Interviewer: The target is a helix-turn-helix transcriptional regulator from Cyclobacteriaceae: MIQTANKKCVKINTEEHSNSAANRINANFLELLESQFPIIDLRNTLKLRSASDFAQKLDIHVNHLNRSVKAINNKPTSVIIRGRILAESKRLLKQTDWNVSEIAYALGFTEVTHFNNFFKKAMNMNPSQFRKSLNENRKHKT

The starting design is a minibinder of 80 residues: MSFVERVLERVRRFAEKYGEEAAKKLVPNQKKLFSPDGRVEAVKAFLKARGINSEGASPKFILIQLAFYLNLEISEAENQ

Backbone model:
């Protein structure tokens, strides 16, 4: 598969158009995902969370989104979304005094238990433990 | 302000807080990210080391890829 040098052949142009579409779709996806962050108050919660949510907003079929994202990032769409949500959860735990329930709902979880499970699976500790470890590090630096 | 511009500003603030050496480890000089010299290749190498396919991507799309992943790495560095 020849990605850039082959714009002048029908087969090559088809492959370039496919790669160009995947790059465009991936870039639009990453920008849309990122446009929802940072979460700065509890009134404006995270809205787009699933690959289907993004596909609907981007006006493409979810299978096309998933293929494009996987082709560029070598990761499923859901892994990329969860990674960004995890990063925001850590930021909120560090930088706000919001309780764990408030953070969960701000990030669009319907149940605090779902957020706790998500966070523990990724971090091997629950959100409260993570916040406590940050406070201990600030105090003692030993 | 665009997403890419926000991330570049975040790199500046990171450098102010943690020093220039820490910031240099995260990102090449953002003024020259897509100059005709070899710095585009350094950005592509950054993305490739993370498994990101930048082949066939315009400079605009490479910058968005860079901004997204660099933003995550800055966040991780700040949480350490």
């Amino acid at each position: 598969m020849i990605q850039t040098a082959n714009k002048k052949c029908v087969k090559i142009n088809t492959e370039e158009h496919s790669n160009s579409a995947a790059n465009r779709i991936n870039a639009n996806f990453l920008e849309l995902l990122e446009s929802q962050f940072p979460i700065i108050d509890l009134r404006n919660t995270l809205k787009l969370r699933s690959a289907s949510d993004f596909a609907q907003k981007l006006d493409i079929h979810v299978n096309h989104l998933n293929r494009s994202v996987k082709a560029i990032n070598n990761k499923p769409t859901s892994v990329i979304i969860r990674g960004r949500i995890l990063a925001e959860s850590k930021r909120l735990l560090k930088q706000t005094d919001w309780n764990v329930s408030e953070i969960a709902y701000a990030l669009g979880f319907t149940e605090v238990t779902h957020f706790n499970n998500f966070f523990k699976k990724a971090m091997n500790m629950n959100p409260s433990q993570f916040r406590k470890s940050l406070n201990e590090n600030r105090k003692h630096k030993t | 302000m665009s997403f890419v511009e926000r991330v570049l500003e975040r790199v500046r603030r990171f450098a102010e807080k943690y020093g220039e050496e820490a910031a240099k480890k995260l990102v090449p000089n953002q003024k020259k990210l897509f100059s005709p010299d070899g710095r585009v290749e350094a950005v592509k190498a950054f993305l490739k080391a993370r498994g990101i396919n930048s082949e066939g991507a315009s400079p605009k799309f490479i910058l968005i890829q860079l901004a997204f992943y660099l933003n995550l790495e800055i966040s991780e560095a700040e949480n350490q």

Where do they meet?

Designer: The binder's helix 5 lies across a helical surface of the target, where nonpolar Ala27, Leu30, Leu33 and Ile80 sit among polar and charged residues. A binder loop runs alongside target Ile72, Asn73 and Asn74. All structures and outcomes here are computed predictions, with no assay behind them.

Interviewer: Each step builds on the running best, initially the starting design. Are N53E and N79W together predicted to weaken binding?

Designer: Yes, greatly. Binder Asn53, in the loop, pairs backbone to backbone with target Ile72, while Asn79 on helix 5 only grazes the target. The variant cannot be placed reliably, so its contacts offer no explanation.

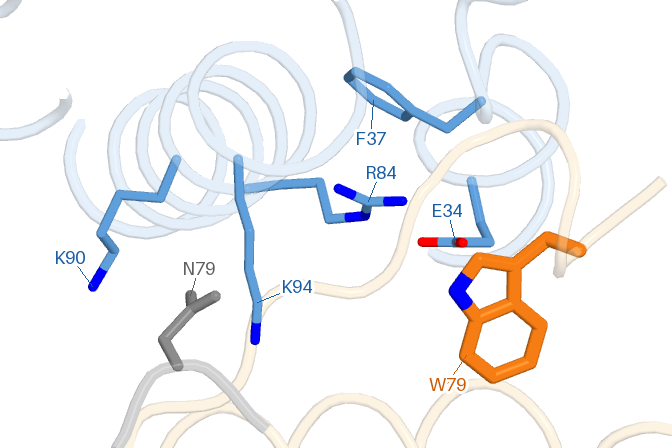
N79W overlaid on the earlier pose, with the old side chain gray, the new one orange, and target residues including Lys90 and Lys94 blue. In every panel, a dashed line is a polar contact in that particular model; the text follows the consensus of the predictions, so the two can differ.

Interviewer: Does N71Y make a better or a worse binder?

Designer: A much worse one, as modelled. Asn71 on binder helix 5 hydrogen-bonds to target Glu34, whereas tyrosine rests against target Arg84. The compact amide probably suits that acidic neighbor better than a bulky ring.

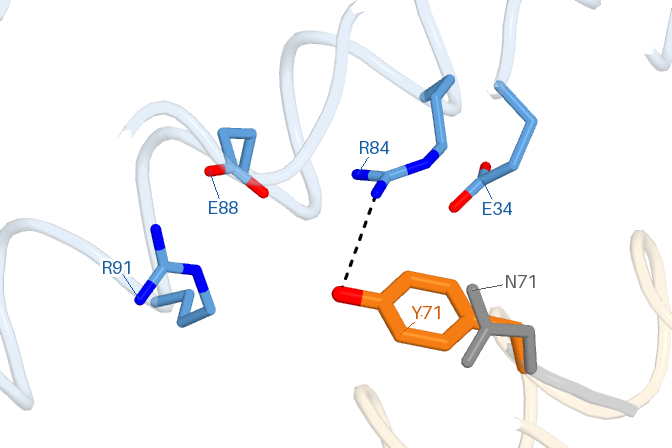
N71Y with target Glu34, Arg84, Glu88 and Arg91.

Interviewer: Are N53F and A57Y likely to strengthen binding?

Designer: No, they are expected to weaken it sharply. These binder loop positions originally touch target Ile72 and Asn23, respectively. Aromatic rings may crowd the loop, but with no dependable structure for the complex, that is a guess.

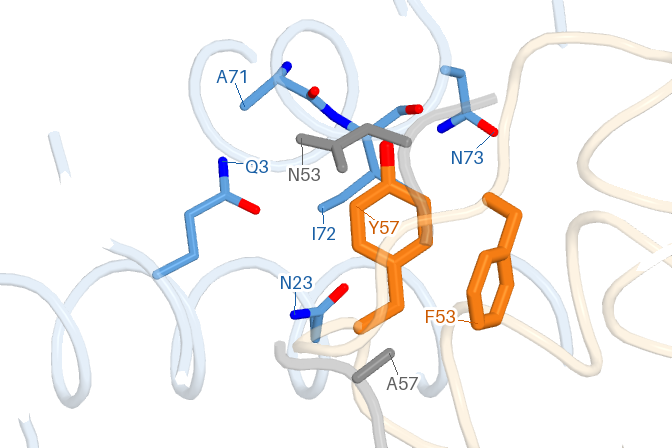
N53F and A57Y overlaid on the earlier pose, near target Asn23 and Ile72.

Interviewer: Do D37E and F61E weaken binding?

Designer: No, they are predicted to strengthen it, and both enter the running best. On binder helix 5, Phe61 touches target Asn23, Arg24 and Ala27; glutamate still reaches Asn23 and Ala27. A polar side chain may suit this largely polar patch. Binder loop position 37 has no stable target contact either way, but could still contribute.

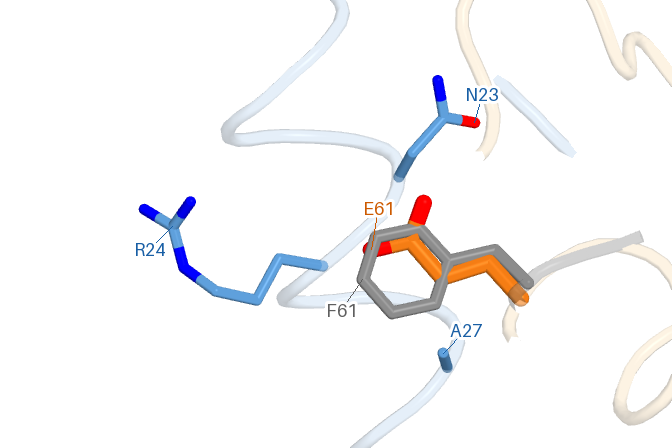
F61E with target Asn23, Arg24 and Ala27.

Interviewer: Is the binder better or worse with E61A and L72W?

Designer: Far worse, by prediction. Alanine hardly reaches target Asn23 and Ala27. Further along helix 5, tryptophan trades leucine's contact with target Arg84 for Ile80 and Gly83. Lost packing, added bulk or both could be responsible.

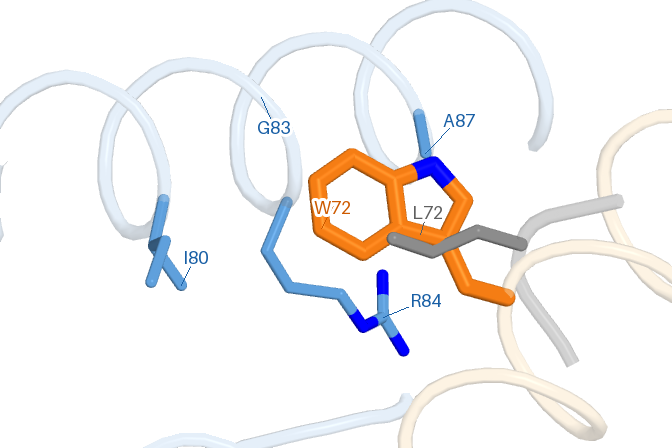
L72W with target Ile80, Gly83, Arg84 and Ala87.

Interviewer: Is Q65T likely to strengthen binding?

Designer: Yes, that is the prediction, and it joins the running best. Gln65 on binder helix 5 only skims the target. Threonine hydrogen-bonds to target Asn26 and packs against Leu30, so its hydroxyl and methyl groups seem to match adjacent polar and nonpolar partners.

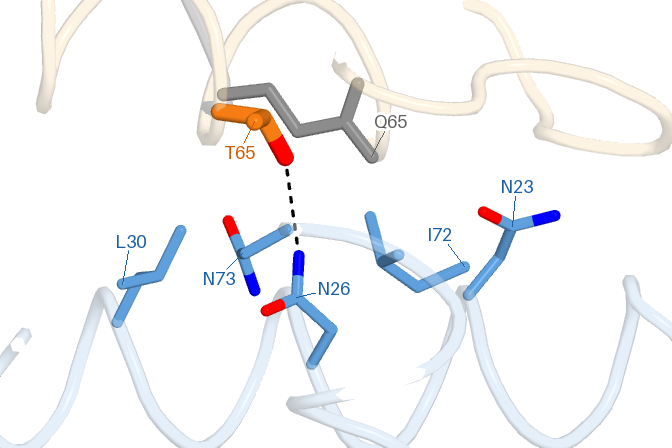
Q65T with target residues including Asn26 and Leu30.

Interviewer: Does Y69Q weaken binding?

Designer: Yes, as modelled. Tyr69 on binder helix 5 hydrogen-bonds to target Asn73, while glutamine finds no lasting partner. Glutamine seems a poor fit here, though that does not make the bond indispensable.

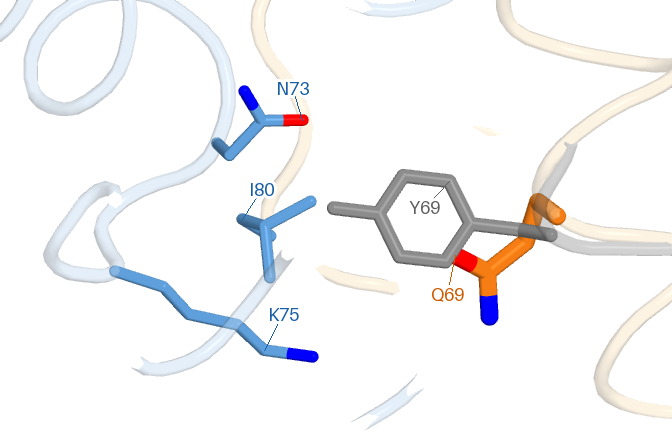
Y69Q with target Asn73, Lys75 and Ile80.

Interviewer: Do A57E and L72A give a better or a worse binder?

Designer: A much worse one is predicted. Binder position 57 loses target Asn23, and position 72 loses its light touch on Arg84 and Ala87. Binder Phe68 also parts from target Arg84, so the damage may extend beyond the substituted residues.

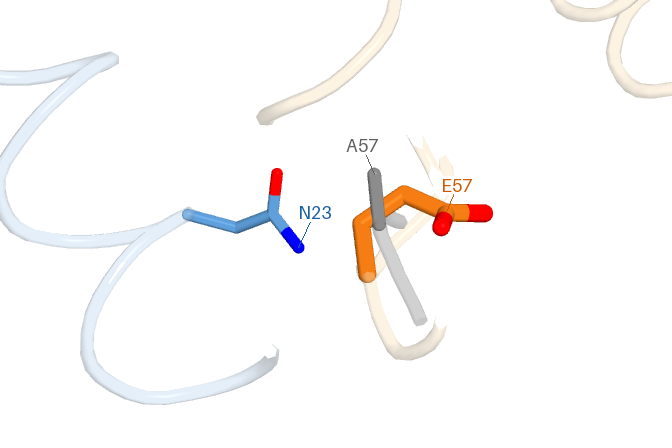
A57E with target Asn23.

Interviewer: Is F68L likely to strengthen binding?

Designer: No, predicted binding falls steeply. Phe68 on binder helix 5 spans target Leu30, Leu33, Ile80 and Arg84; leucine retains only Leu30. Being hydrophobic is apparently insufficient without the ring's breadth and reach.

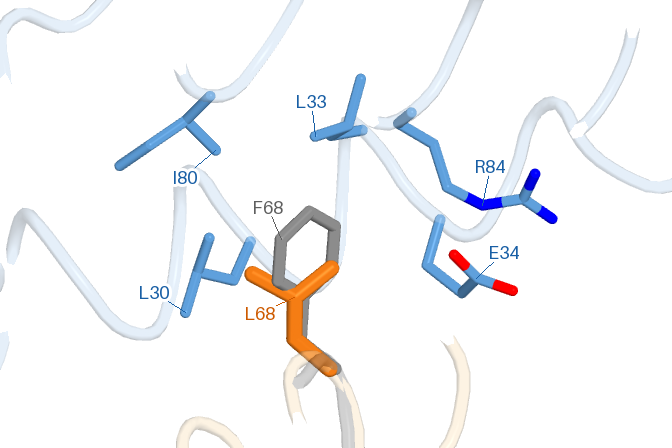
F68L with target residues including Leu30, Leu33, Ile80 and Arg84.

Interviewer: Do N29H and E61D weaken binding?

Designer: No, computed binding looks unaffected, and the running best stays. Binder loop position 29 has no stable target contact before or after. Aspartate meets target Asn23, Arg24 and Ala27, as glutamate does in the running best, so a shorter acid seems tolerated. Binder Asn71 gains a hydrogen bond to target Glu34, without net benefit.

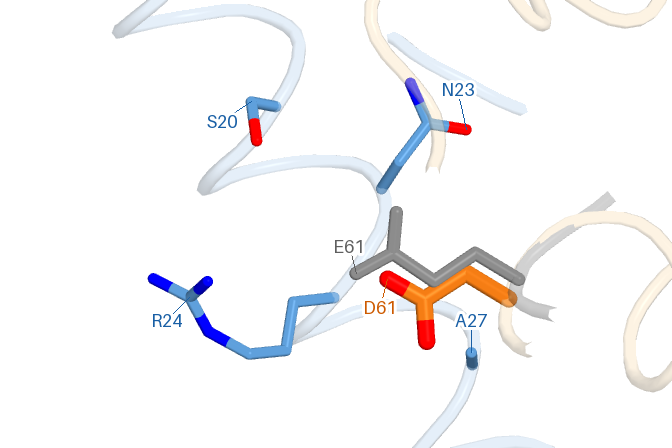
E61D with target Ser20, Asn23, Arg24 and Ala27.

Interviewer: Is the binder better or worse with I52M and L72D?

Designer: Far worse, in the prediction. Binder loop position 52 shifts from target Ile72 to Asn73, which binder Tyr69 now also leans on. Binder Asp72 merely brushes target Ala87. Either altered loop packing or a charge replacing leucine might be costly.

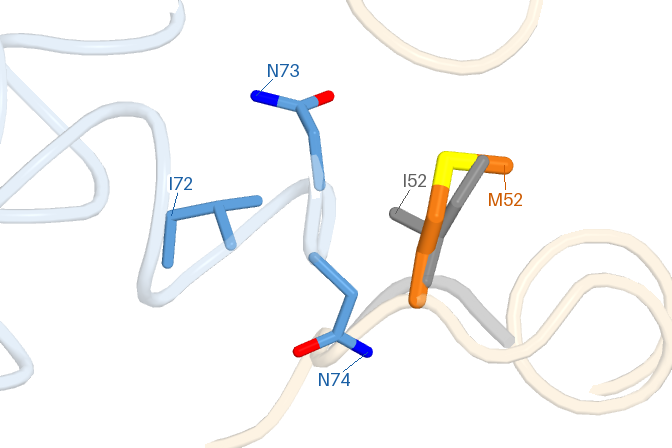
I52M with target Ile72, Asn73 and Asn74.

Interviewer: Are E61Q and Y69N likely to strengthen binding?

Designer: No, the pair is predicted to be neutral and is not kept. Glutamine retains target Asn23 and Ala27 but loses Arg24; asparagine loses the bond to target Asn73. The contacts do not explain why this pair is tolerated when Y69Q is not.

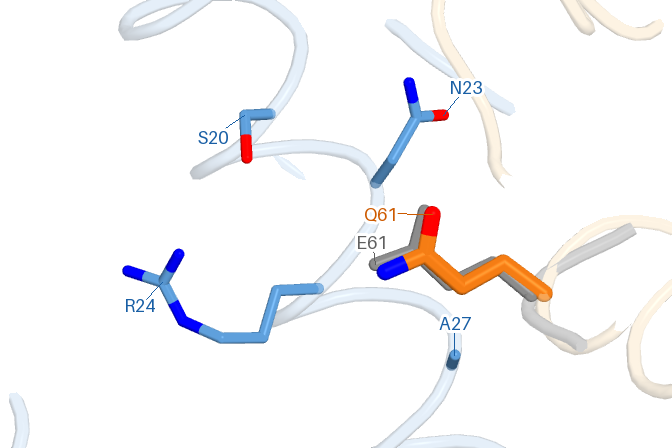
E61Q with target Ser20, Asn23, Arg24 and Ala27.

Interviewer: Does I64Y weaken binding?

Designer: No, modelled binding is about the same, so isoleucine stays. On binder helix 5, Ile64 lies against target Ala27 and Glu31, and tyrosine against Leu30 and Glu31. There appears to be room for a ring, but no reward.

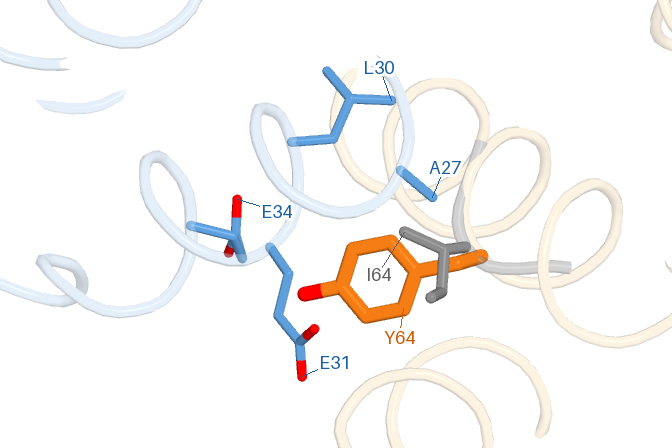
I64Y with target Ala27, Leu30, Glu31 and Glu34.

Interviewer: Does T65L make a better or a worse binder?

Designer: A worse one, as computed. Leucine touches target Ile72, giving up the Asn26 hydrogen bond and Leu30 packing. New contacts from binder Asn53, Ile64 and Phe68 do not compensate. Since glutamine also trails threonine, a small side chain with a hydroxyl seems to fit best.

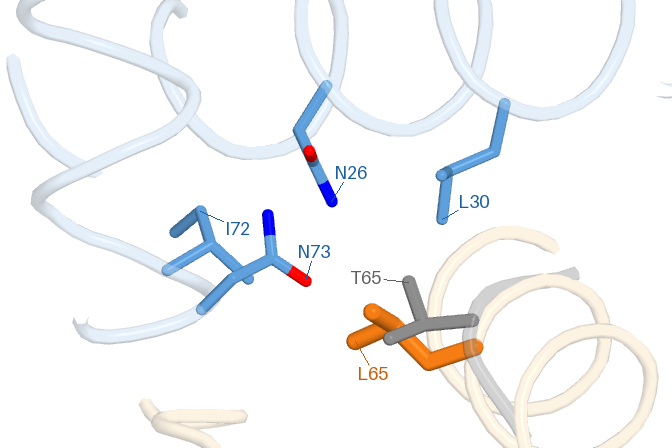
T65L with target Asn26, Leu30, Ile72 and Asn73.

Interviewer: Are F3H and Y69W likely to strengthen binding?

Designer: No, they are expected to weaken it. On binder helix 1, histidine loses phenylalanine's contact with target Glu34. Tryptophan keeps the bond to target Asn73 and adds packing against Asn73, Lys75 and Ile80. Extra contact guarantees no gain, and either substitution could be at fault.

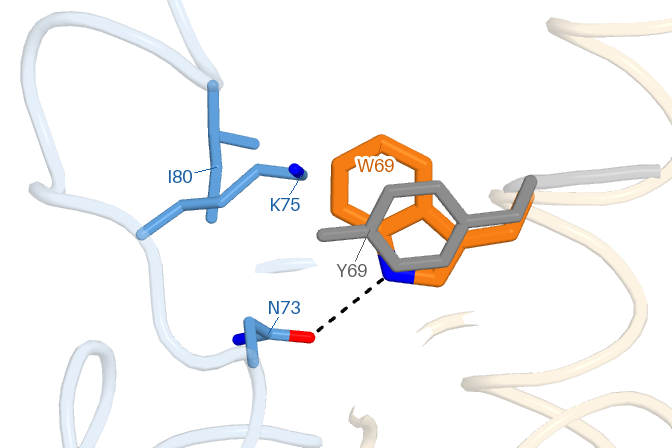
Y69W with target Asn73, Lys75 and Ile80.

Interviewer: Do V11F and V43A weaken binding?

Designer: No, predicted binding strengthens, and both join the running best. These positions, on binder helices 1 and 4, have no persistent target contact before or after, so contacts do not explain the gain. One larger and one smaller side chain might improve the binder's own packing.

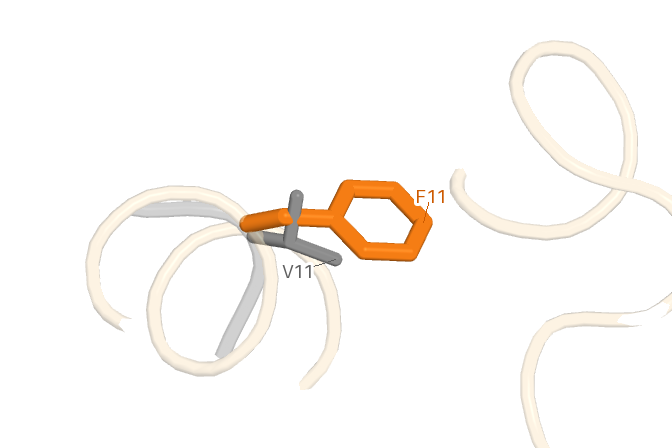
V11F, with no target residue near enough to draw.

Interviewer: Is the binder better or worse with I64R and E76R?

Designer: Worse, as modelled. Binder Arg64 leaves target Ala27 and forms a salt bridge with Glu31, but reversing the charge at 76, also on helix 5, removes the bridge to target Lys90. Binder Leu72 loses target Arg84, and binder Asn79 replaces Glu78 in bonding to target Lys94. The losses may outweigh the gains.

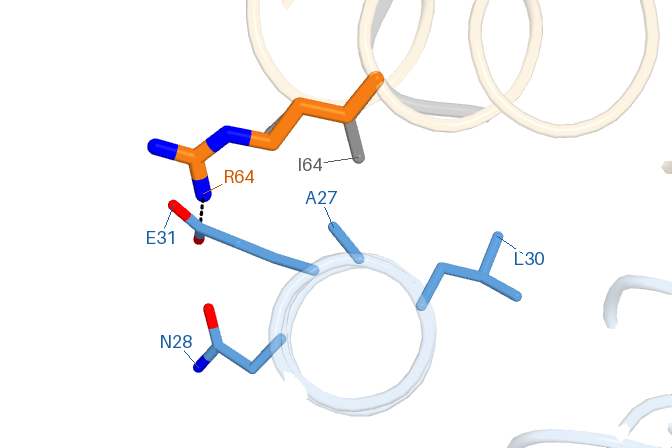
I64R with target Ala27, Asn28, Leu30 and Glu31.

Interviewer: Are A57L and Q80K likely to strengthen binding?

Designer: No, weaker binding is predicted. Leucine still touches target Asn23, but the backbone bond to that residue shifts from binder Glu55 to Gly56, and binder Thr65 loses its bond to target Asn26. At the binder's tip, position 80 loses a backbone bond to target Lys141. Either disturbance could matter.

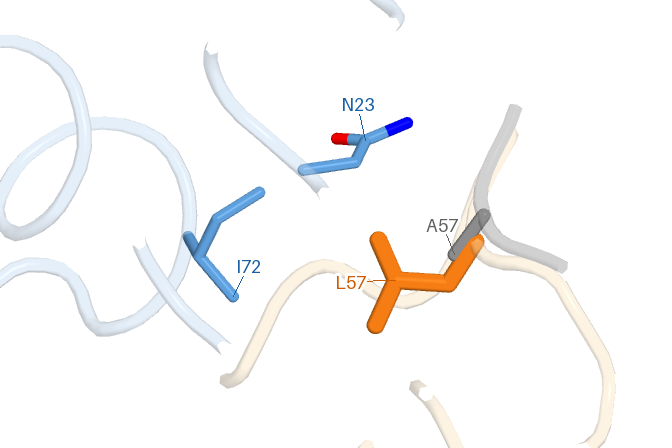
A57L with target Asn23 and Ile72.

Interviewer: Do F3R and F68L weaken binding?

Designer: Yes, severely, in the prediction. Arginine preserves the contact with target Glu34, but leucine again holds only target Leu30, and binder Glu78 loses its backbone bond to target Lys94. Given its effect alone, F68L could account for the drop.

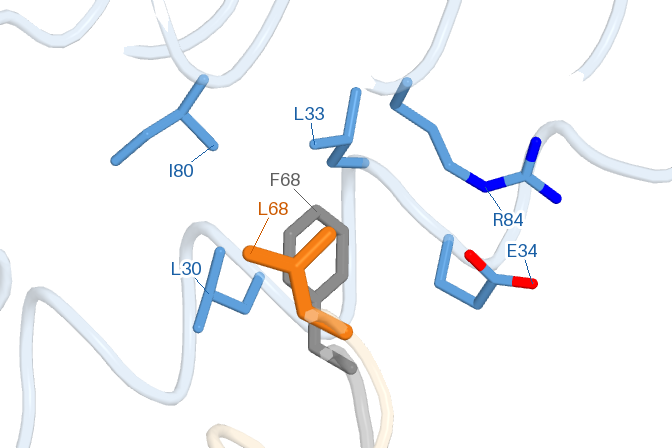
F68L with target Leu30, Leu33, Glu34, Ile80 and Arg84.

Interviewer: Which design is best overall?

Designer: The one carrying V11F, D37E, V43A, F61E and Q65T. Its interface is confidently modelled, and it is predicted to bind far better than the start: MSFVERVLERFRRFAEKYGEEAAKKLVPNQKKLFSPEGRVEAAKAFLKARGINSEGASPKEILITLAFYLNLEISEAENQ

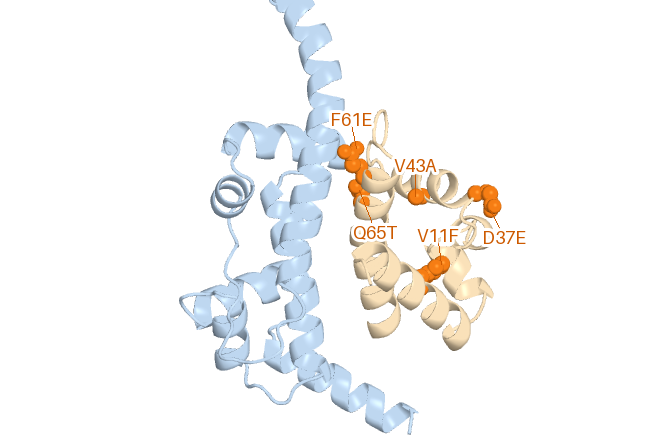
The whole final complex, with the target pale blue, the binder pale orange, and side chains that differ from the start as orange spheres.

Interviewer: What does this target want from a binder?

Designer: On binder helix 5, the predictions favor a broad aromatic Phe68 against target Leu30, Leu33, Ile80 and Arg84, a small Thr65 bonding to target Asn26, and a compact Asn71 facing target Glu34. Single substitutions support each of these. Tyr69, facing target Asn73, beats glutamine, although asparagine is tolerated alongside E61Q.

Paired substitutions give less certain guidance. They favor a polar residue at binder position 61, leucine at 72, and an acidic Glu76 opposite target Lys90. They also favor keeping binder Phe3 and the loop's Ile52, Asn53 and small Ala57, and combining Phe11 with Ala43 away from the interface.

Binder position 64 accepts isoleucine or tyrosine. The predictions argue against shrinking 68 to leucine, enlarging 65 or 71 and, more tentatively, adding bulk or charge at 53, 57 or 72.